# Substitutions in a nanobody designed against ClpS

## The starting design and how it sat

The starting design was a 124-residue nanobody against the ATP-dependent Clp protease adapter protein ClpS from Turicimonas muris.

Target sequence: MSCSQTGSSTRVKPKVKPYKRPNRWSVILHNDDVTTMEFVVMLLKEVFGKSTEDAMTIMLKVHEEGRGVAGIYSKDLAETKMMKSREMARAEGYPLKITIEENE

Starting nanobody: QVQLQESGGGLVQTGGSLRLSCKASGRTSSIFAMAWSRQAPGKQREFVASIIWKIGRTYYSGSVKGRFTVSRDNAKETVYLQMNDLKPEDSAVYYCAAASLSTSPKDVERYEYWGRGTQVTVSS

Backbone model:
């Protein structure tokens, strides 16, 4: 959270009091020839909270386009989800590459 | 175990239209994708079109794109292939196939379940 002390003493038209200003970081899954489609769907549901339909859509994007966005979060949360995803993949012996990148 | 039953084949003139149906039964909850493939005499079986069961995403071979449309009715557990602007080159036995999540949507040769096929003949 940034400076929410917007009760700043200066009166100004209320405008840009940003309510939440999240840093926009995408968690990216990258295609490889070993990680199964089943694992990617499970990962998207379990770590990223995706519905079955959304997980299938993202998985197919990774498979067909080489990469896909698993979710968008603040930097700290994106890093946490990236690390958890990598841990789960390595526990099953998969080389799945997960990265984060800042949006905008 | 999944069983697939095609219907709707027949004889049609060049430029005509035909709609194929494929009804799935059995353990259909495991189906990830359904596809149409075809085989003309003396040729290898080739991918025609596929559809992802739960999300409706479709795929087409280049030779049929723009002329054929695959669609689904999940409540009836049925996939359709609407074939428009038919050409003699489209004459073949058309097979319905189904795959679990382990198989890429376009890799029809690896689909686990297959129907018996239905003949489509396009006359000149």
């Amino acid at each position: 959270m940034s400076c929410s002390q917007t009760g700043s003493s200066t009166r100004v038209k209320p405008k840009v009091k940003p309510y939440k200003r999240p840093n926009r970081w995408s968690v990216i899954l990258h295609n490889d020839d070993v990680t199964t489609m089943e694992f990617v769907v499970m990962l998207l549901k379990e770590v990223f909270g995706k519905s079955t339909e959304d997980a299938m859509t993202i998985m197919l994007k990774v498979h067909e386009e080489g990469r896909g966005v698993a979710g968008i979060y603040s930097k700290d949360l994106a890093e946490t989800k990236m690390m958890k995803s990598r841990e789960m993949a390595r526990a099953e012996g998969y080389p799945l590459k997960i990265t984060i990148e800042e949006n905008e | 175990q999944v069983q697939l039953q095609e219907s709707g084949g027949g004889l049609v003139q060049t430029g005509g239209s035909l709609r194929l149906s494929c009804k799935a039964s059995g353990r259909t909850s495991s189906i990830f994708a359904m596809a149409w493939s075809r085989q003309a005499p003396g040729k290898q079986r080739e991918f025609v079109a596929s559809i992802i069961w739960k999300i409706g995403r479709t795929y087409y071979s280049g030779s049929v794109k723009g002329r054929f449309t695959v669609s689904r009715d999940n409540a009836k557990e049925t996939v359709y292939l609407q074939m428009n602007d038919l050409k003699p080159e489209d004459s073949a036995v058309y097979y319905c196939a189904a795959a679990s999540l382990s198989t890429s949507p376009k890799d029809v040769e690896r689909y686990e379940y297959w129907g018996r096929g239905t003949q489509v003949t396009v006359s000149s």

Every structure and binding outcome here was predicted by computation, and none was measured. Residues are numbered sequentially along each chain, without an antibody numbering scheme.

The nanobody set its three binding loops, the CDRs, against a largely helical surface. In CDR1, F32 lay on a hydrophobic patch formed by target M56, M59 and L60. In CDR2, I52 touched target L60, K54 touched target M56, and I55 met target E53 and T57, while the binder's R57 and Y59 both engaged target E64. In CDR3, L101 rested against target M37, E38 and V41, S104 hydrogen-bonded to target H63, and P105 leaned on target L60. This design served as the current lead when the trials began.

## Trial 1: F32P

Proline replaced binder F32, whose ring covered target M56, M59 and L60. In this binder, F32P was predicted to reduce binding sharply, and it was dropped. The variant could not be placed reliably on the target. Proline probably left much of the hydrophobic patch uncovered, and its restricted backbone may also have distorted CDR1.

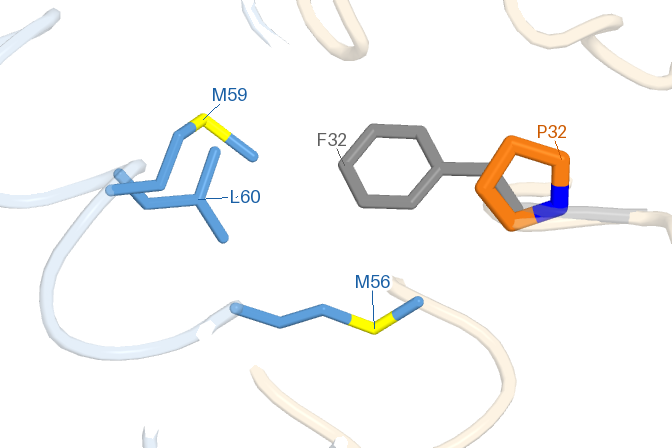
F32P is laid onto the earlier design's pose, with the old side chain gray, the new one orange, and target M56, M59 and L60 blue. Here and below, any dashes link polar atoms that lie close in one sampled model; the text counts only contacts that most of the models share.

## Trial 2: Y59H

The binder was changed by Y59H, at a tyrosine that lay against target E64 and hydrogen-bonded to it. What followed for predicted binding was severe impairment, so Y59 stayed. No dependable pose emerged. Histidine can form hydrogen bonds, but it is shorter than tyrosine and may not have reached the carboxylate.

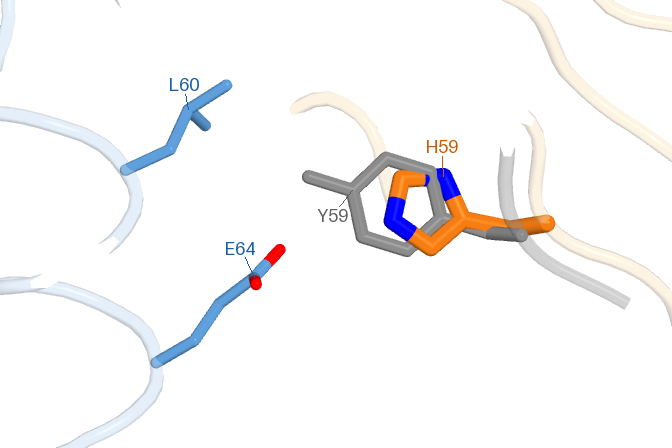
Y59H is shown with target L60 and E64.

## Trial 3: S102N

Binder S102, in CDR3, only grazed target M37. For the binder carrying S102N, the modelled association was on par with the current lead, which remained in place. The asparagine found no consistent partner, suggesting that neither polar side chain contributed much at this edge of the interface.

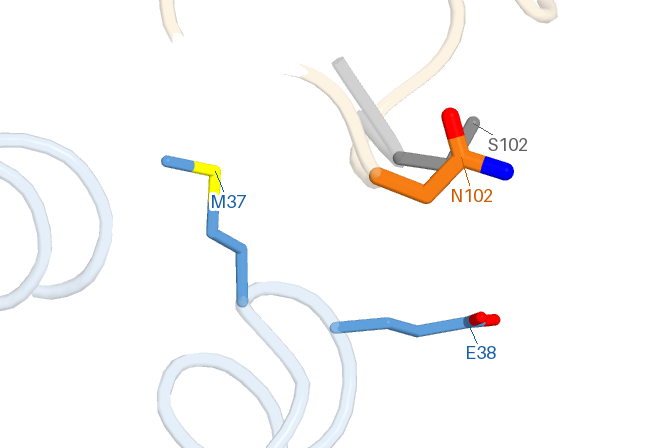
S102N appears beside target M37 and E38.

## Trial 4: S104H

Histidine replaced binder S104, the hydrogen-bond partner of target H63. Adding S104H was expected to make binding much weaker, and it was not kept. The binder's placement became uncertain. One possibility is that histidine gave up the serine's hydrogen bond without making a useful contact in return.

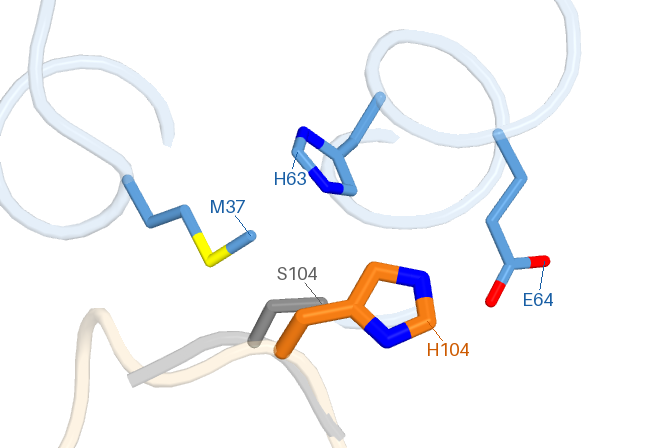
S104H is shown with target M37, H63 and E64.

## Trial 5: F32L, L101T and S102A

These substitutions altered binder F32, on target M56, M59 and L60; binder L101, on target M37, E38 and V41; and binder S102, which brushed target M37. The variant was predicted to be a far weaker binder than the current lead and was discarded. It had no reliable pose. Leucine is smaller than phenylalanine, and threonine is smaller and more polar than leucine, so lost hydrophobic coverage is plausible, although no single substitution can be blamed.

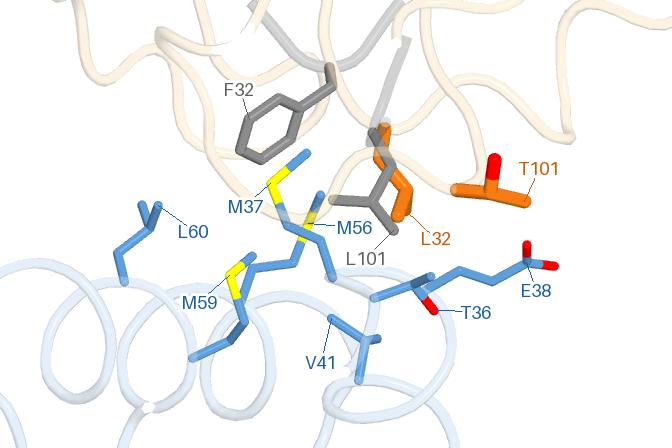
F32L and L101T are shown among target residues including M37, E38, V41, M56, M59 and L60.

## Trial 6: K54R, Y59H and L101N

Binder K54 had touched target M56, Y59 had bonded to target E64, and L101 had met target M37, E38 and V41. K54R, Y59H and L101N were evaluated together, and the computed call was strongly unfavorable. None was retained, and the pose was unresolved. Y59H had been damaging alone and could account for the result, leaving the effects of the arginine and the polar asparagine unknown.

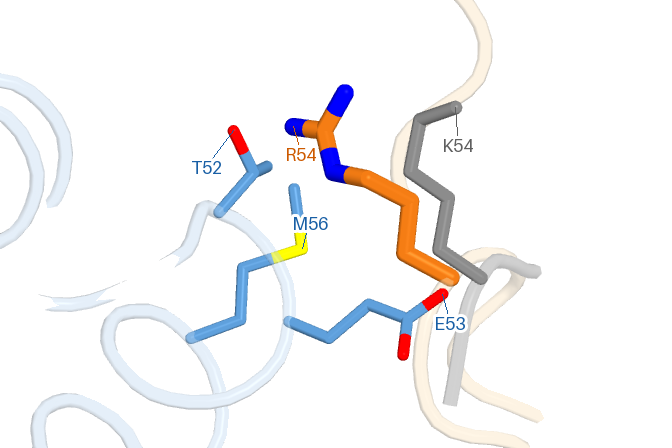
K54R is laid onto the earlier design's pose near target T52, E53 and M56.

## Trial 7: I55V, R57I and Y59H

In CDR2, I55 contacted target E53 and T57, R57 lay on target L60 and formed a salt bridge with target E64, and Y59 bonded to that same glutamate. Together, I55V, R57I and Y59H greatly reduced predicted binding, so the current lead stood. No trustworthy placement was found. Y59H again offered a sufficient explanation, though removing the positive charge opposite target E64 may have added to the cost.

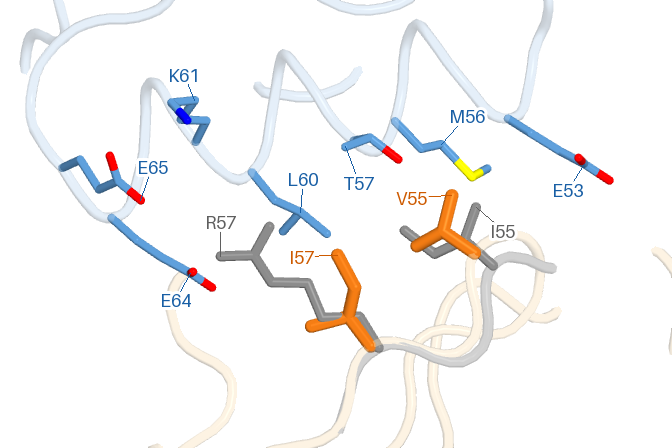
R57I and I55V are laid onto the earlier design's pose, with target residues including E53, T57, L60 and E64.

## Trial 8: R57K, S102N and S104Y

The binder was changed by R57K, S102N and S104Y. Its R57 had engaged target L60 and E64, S102 had skimmed target M37, and S104 had bonded to target H63. Predicted binding was enhanced, and the variant became the current lead with all three substitutions.

Binder K57 kept the salt bridge to target E64 but no longer lay on L60, and binder N102 brushed target E38. The new Y104 spread across target L60, H63 and E64 and hydrogen-bonded to E64. Binder F32 also gained contact with target M37. Tyrosine plausibly suited this site by offering both a broad ring and a hydroxyl with a reach that histidine lacks, but this trial alone could not assign the credit.

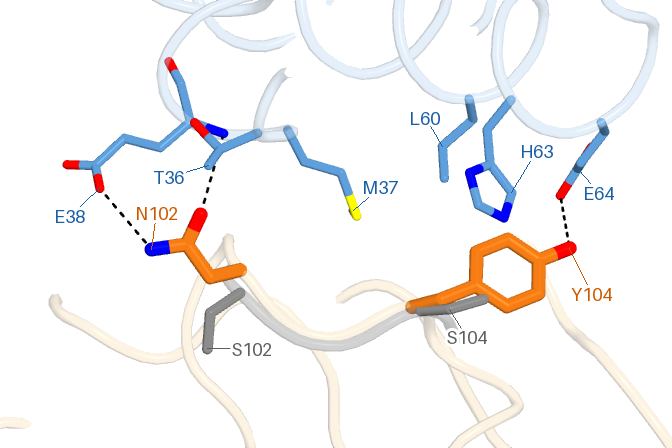
S104Y and S102N are shown with target T36, M37, E38, L60, H63 and E64.

## Trial 9: S100G

Binder S100, in CDR3, had no persistent contact with the target. With S100G, the computed association was favored over the current lead, and the substitution was carried forward. Glycine made no persistent contact either, so the contacts did not explain the gain. Its greater backbone freedom may have helped the loop settle.

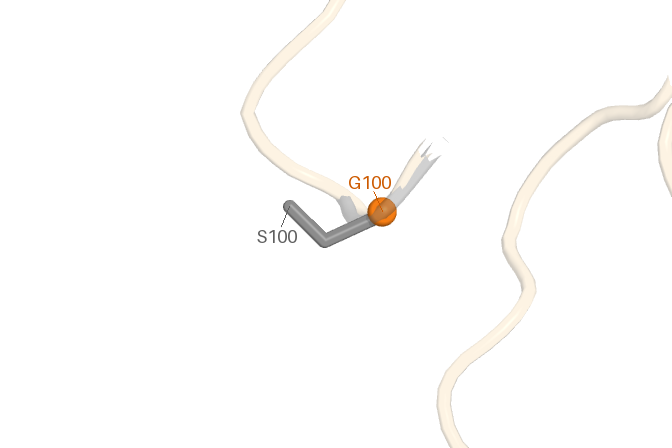
S100G is shown with no target residue close enough to draw.

## Trial 10: I52D, Y59F and T103M

Binder I52 rested on target L60, Y59 bonded to target E64, and T103 lightly touched target M37. Adding I52D, Y59F and T103M was predicted to make binding far weaker, and all were left behind. The variant lacked a credible pose. Aspartate would put a charge beside a hydrophobic leucine, and phenylalanine lacks the hydroxyl that bonded to the glutamate. Either could have hurt, and a cost from the methionine could not be excluded.

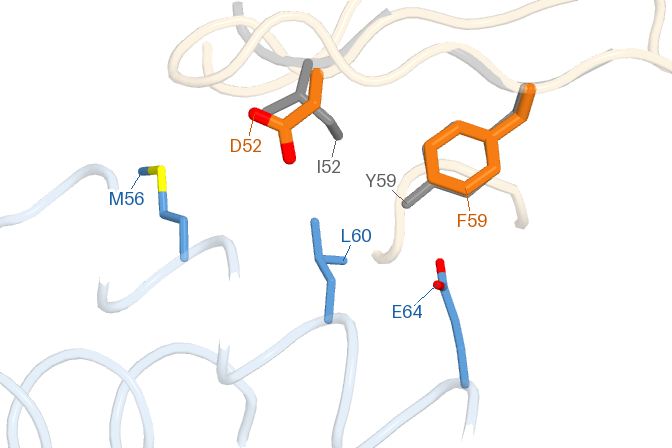
I52D and Y59F are laid onto the earlier design's pose beside target M56, L60 and E64.

## Trial 11: I52V

Valine shortened binder I52, which sat against target L60, by one carbon. The I52V variant was modelled as a stronger binder than the current lead and replaced it. V52 only grazed target L60, but binder F32 now pressed on that leucine, as it had in the starting design. Binder I55 gained target M56, while binder K54 lost a contact with target T52. The smaller, still hydrophobic side chain may have let its neighbors seat better.

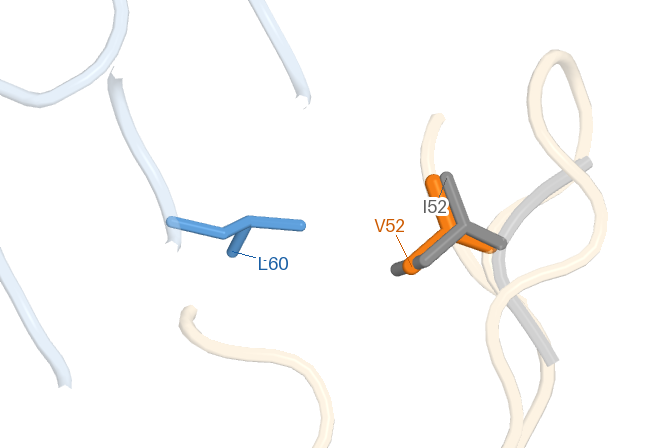
I52V is shown next to target L60.

## Trial 12: I31T

Binder I31, in CDR1, had no regular partner on the target. I31T was evaluated for its effect on binding, and the predicted call was neutral, so I31 stayed. Threonine also made no lasting contact, which probably explains why the added polarity mattered little.

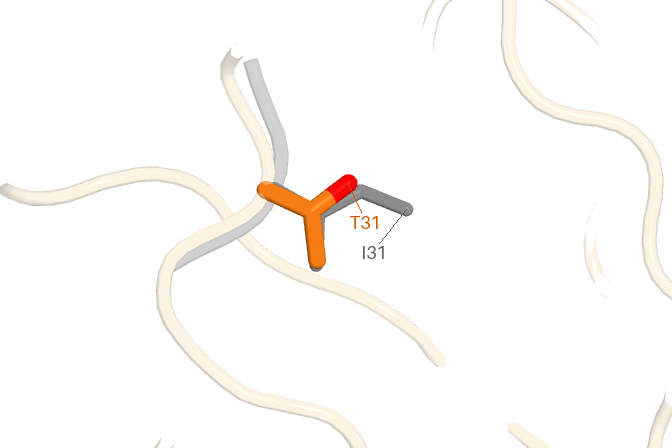
I31T is shown without target residues, none being close enough to draw.

## Trial 13: T103V

Valine replaced binder T103, which made glancing contact with target M37. In this binder, T103V did not appreciably alter predicted binding and was not adopted. Valine touched the methionine just as lightly. Exchanging a hydroxyl for a methyl group apparently buried too little surface to help.

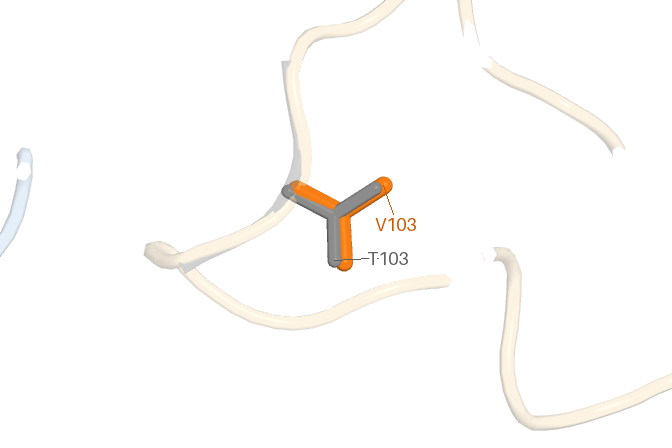
T103V is shown with no target residue near enough to include.

## Trial 14: I55P

The binder was changed by I55P, where isoleucine lay against target E53 and M56. The computed result was a large impairment of binding, and I55 was retained. Proline kept the contact with target E53 but lost M56. Binder K54 also lost target M56, and binder F32 lost target L60. These wider losses suggest that proline reshaped CDR2 and disturbed the fit over the hydrophobic patch.

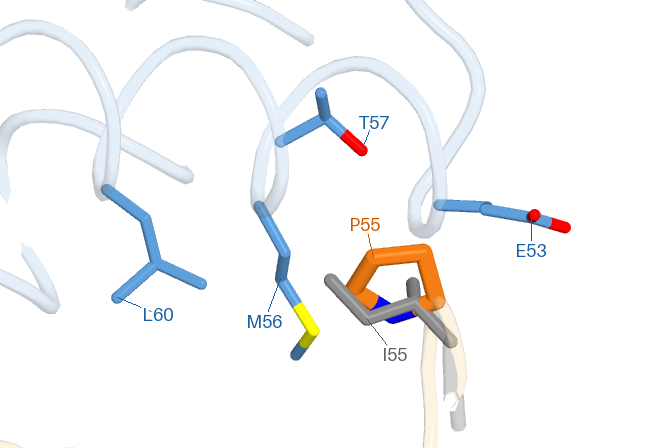
I55P is shown with target E53, M56, T57 and L60.

## Trial 15: T103V, K106R and E112Q

In CDR3, T103 skimmed target M37, while K106 and E112 had no sustained target contact. For the binder carrying T103V, K106R and E112Q, the predicted association roughly matched the current lead, which was kept. V103 still skimmed the methionine, and neither R106 nor Q112 found a steady partner. These positions seemed too peripheral for such modest changes to register.

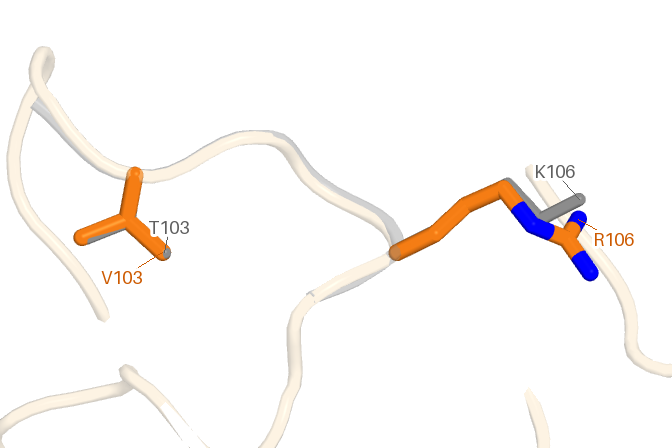
T103V and K106R are shown with no target residue within drawing range.

## Trial 16: Y104S

This substitution restored serine at binder position 104, where tyrosine covered target L60, H63 and E64 and bonded to E64. Adding Y104S was expected to make binding weaker, so tyrosine stayed. Serine touched target H63 and recovered its hydrogen bond there, but reached neither L60 nor E64. Binder V52 gained firmer contact with target L60, while binder I55 lost target M56. This reversal isolated the tyrosine's contribution, which probably came from its wider coverage and its bond to the glutamate.

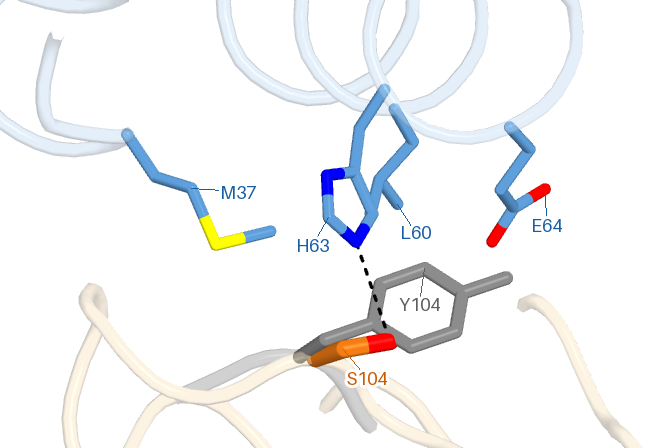
Y104S is shown with target M37, L60, H63 and E64.

## Trial 17: K106R

Arginine replaced binder K106, which had no stable contact with the target. The K106R variant was essentially no different from the current lead in predicted binding and was not taken forward. Arginine preserved the charge and likewise found no partner, so the interface presumably changed little.

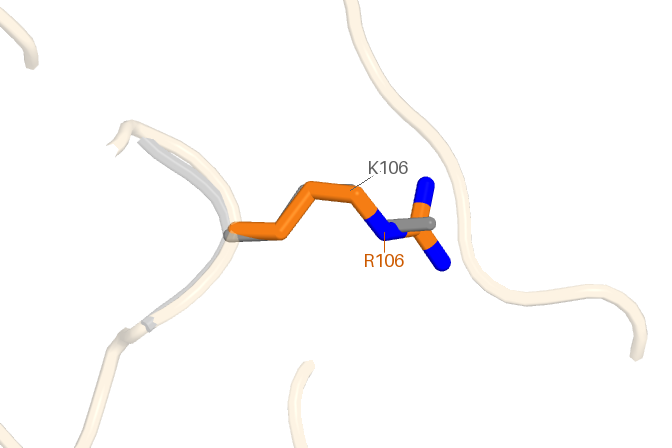
K106R is shown with no target residue close enough to appear.

## The overall best design

The best design carried I52V, R57K, S100G, S102N and S104Y. It was predicted to bind far better than the starting design, and its interface was modelled with confidence.

Final nanobody: QVQLQESGGGLVQTGGSLRLSCKASGRTSSIFAMAWSRQAPGKQREFVASIVWKIGKTYYSGSVKGRFTVSRDNAKETVYLQMNDLKPEDSAVYYCAAAGLNTYPKDVERYEYWGRGTQVTVSS

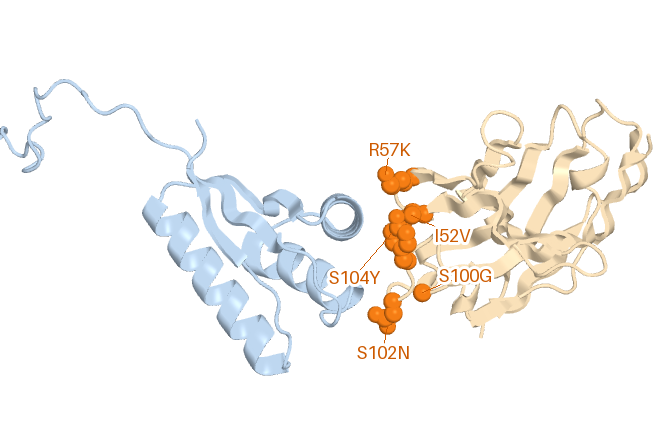
The whole final complex is shown with the target pale blue, the binder pale orange, and the side chains that differ from the start as orange spheres.

## What this target wants from a binder

The predictions favored hydrophobic coverage of the patch around target M56 and L60. Binder F32 spanned target M37, M56, M59 and L60 with its aromatic ring, supported by binder K54 and I55 on target M56 and binder P105 on target L60. Nearby, the binder's aliphatic L101 covered target E38 and V41. At binder position 52, valine was preferred to the larger isoleucine.

Target E64 was the polar anchor. The favored design met it with a positive charge at binder position 57 and tyrosines at 59 and 104, the latter also covering target L60 and H63. Glycine was favored at binder position 100 despite having no steady contact, whereas the single substitutions at 31, 102, 103 and 106 made little difference.

The predictions argued against proline at binder positions 32 and 55, histidine at 59 and 104, and a return to serine at 104. With less certainty, because these changes came only in combinations, they also discouraged shrinking binder F32 to leucine, making L101 polar, placing an acid at 52, removing the charge at 57, or taking the hydroxyl from Y59.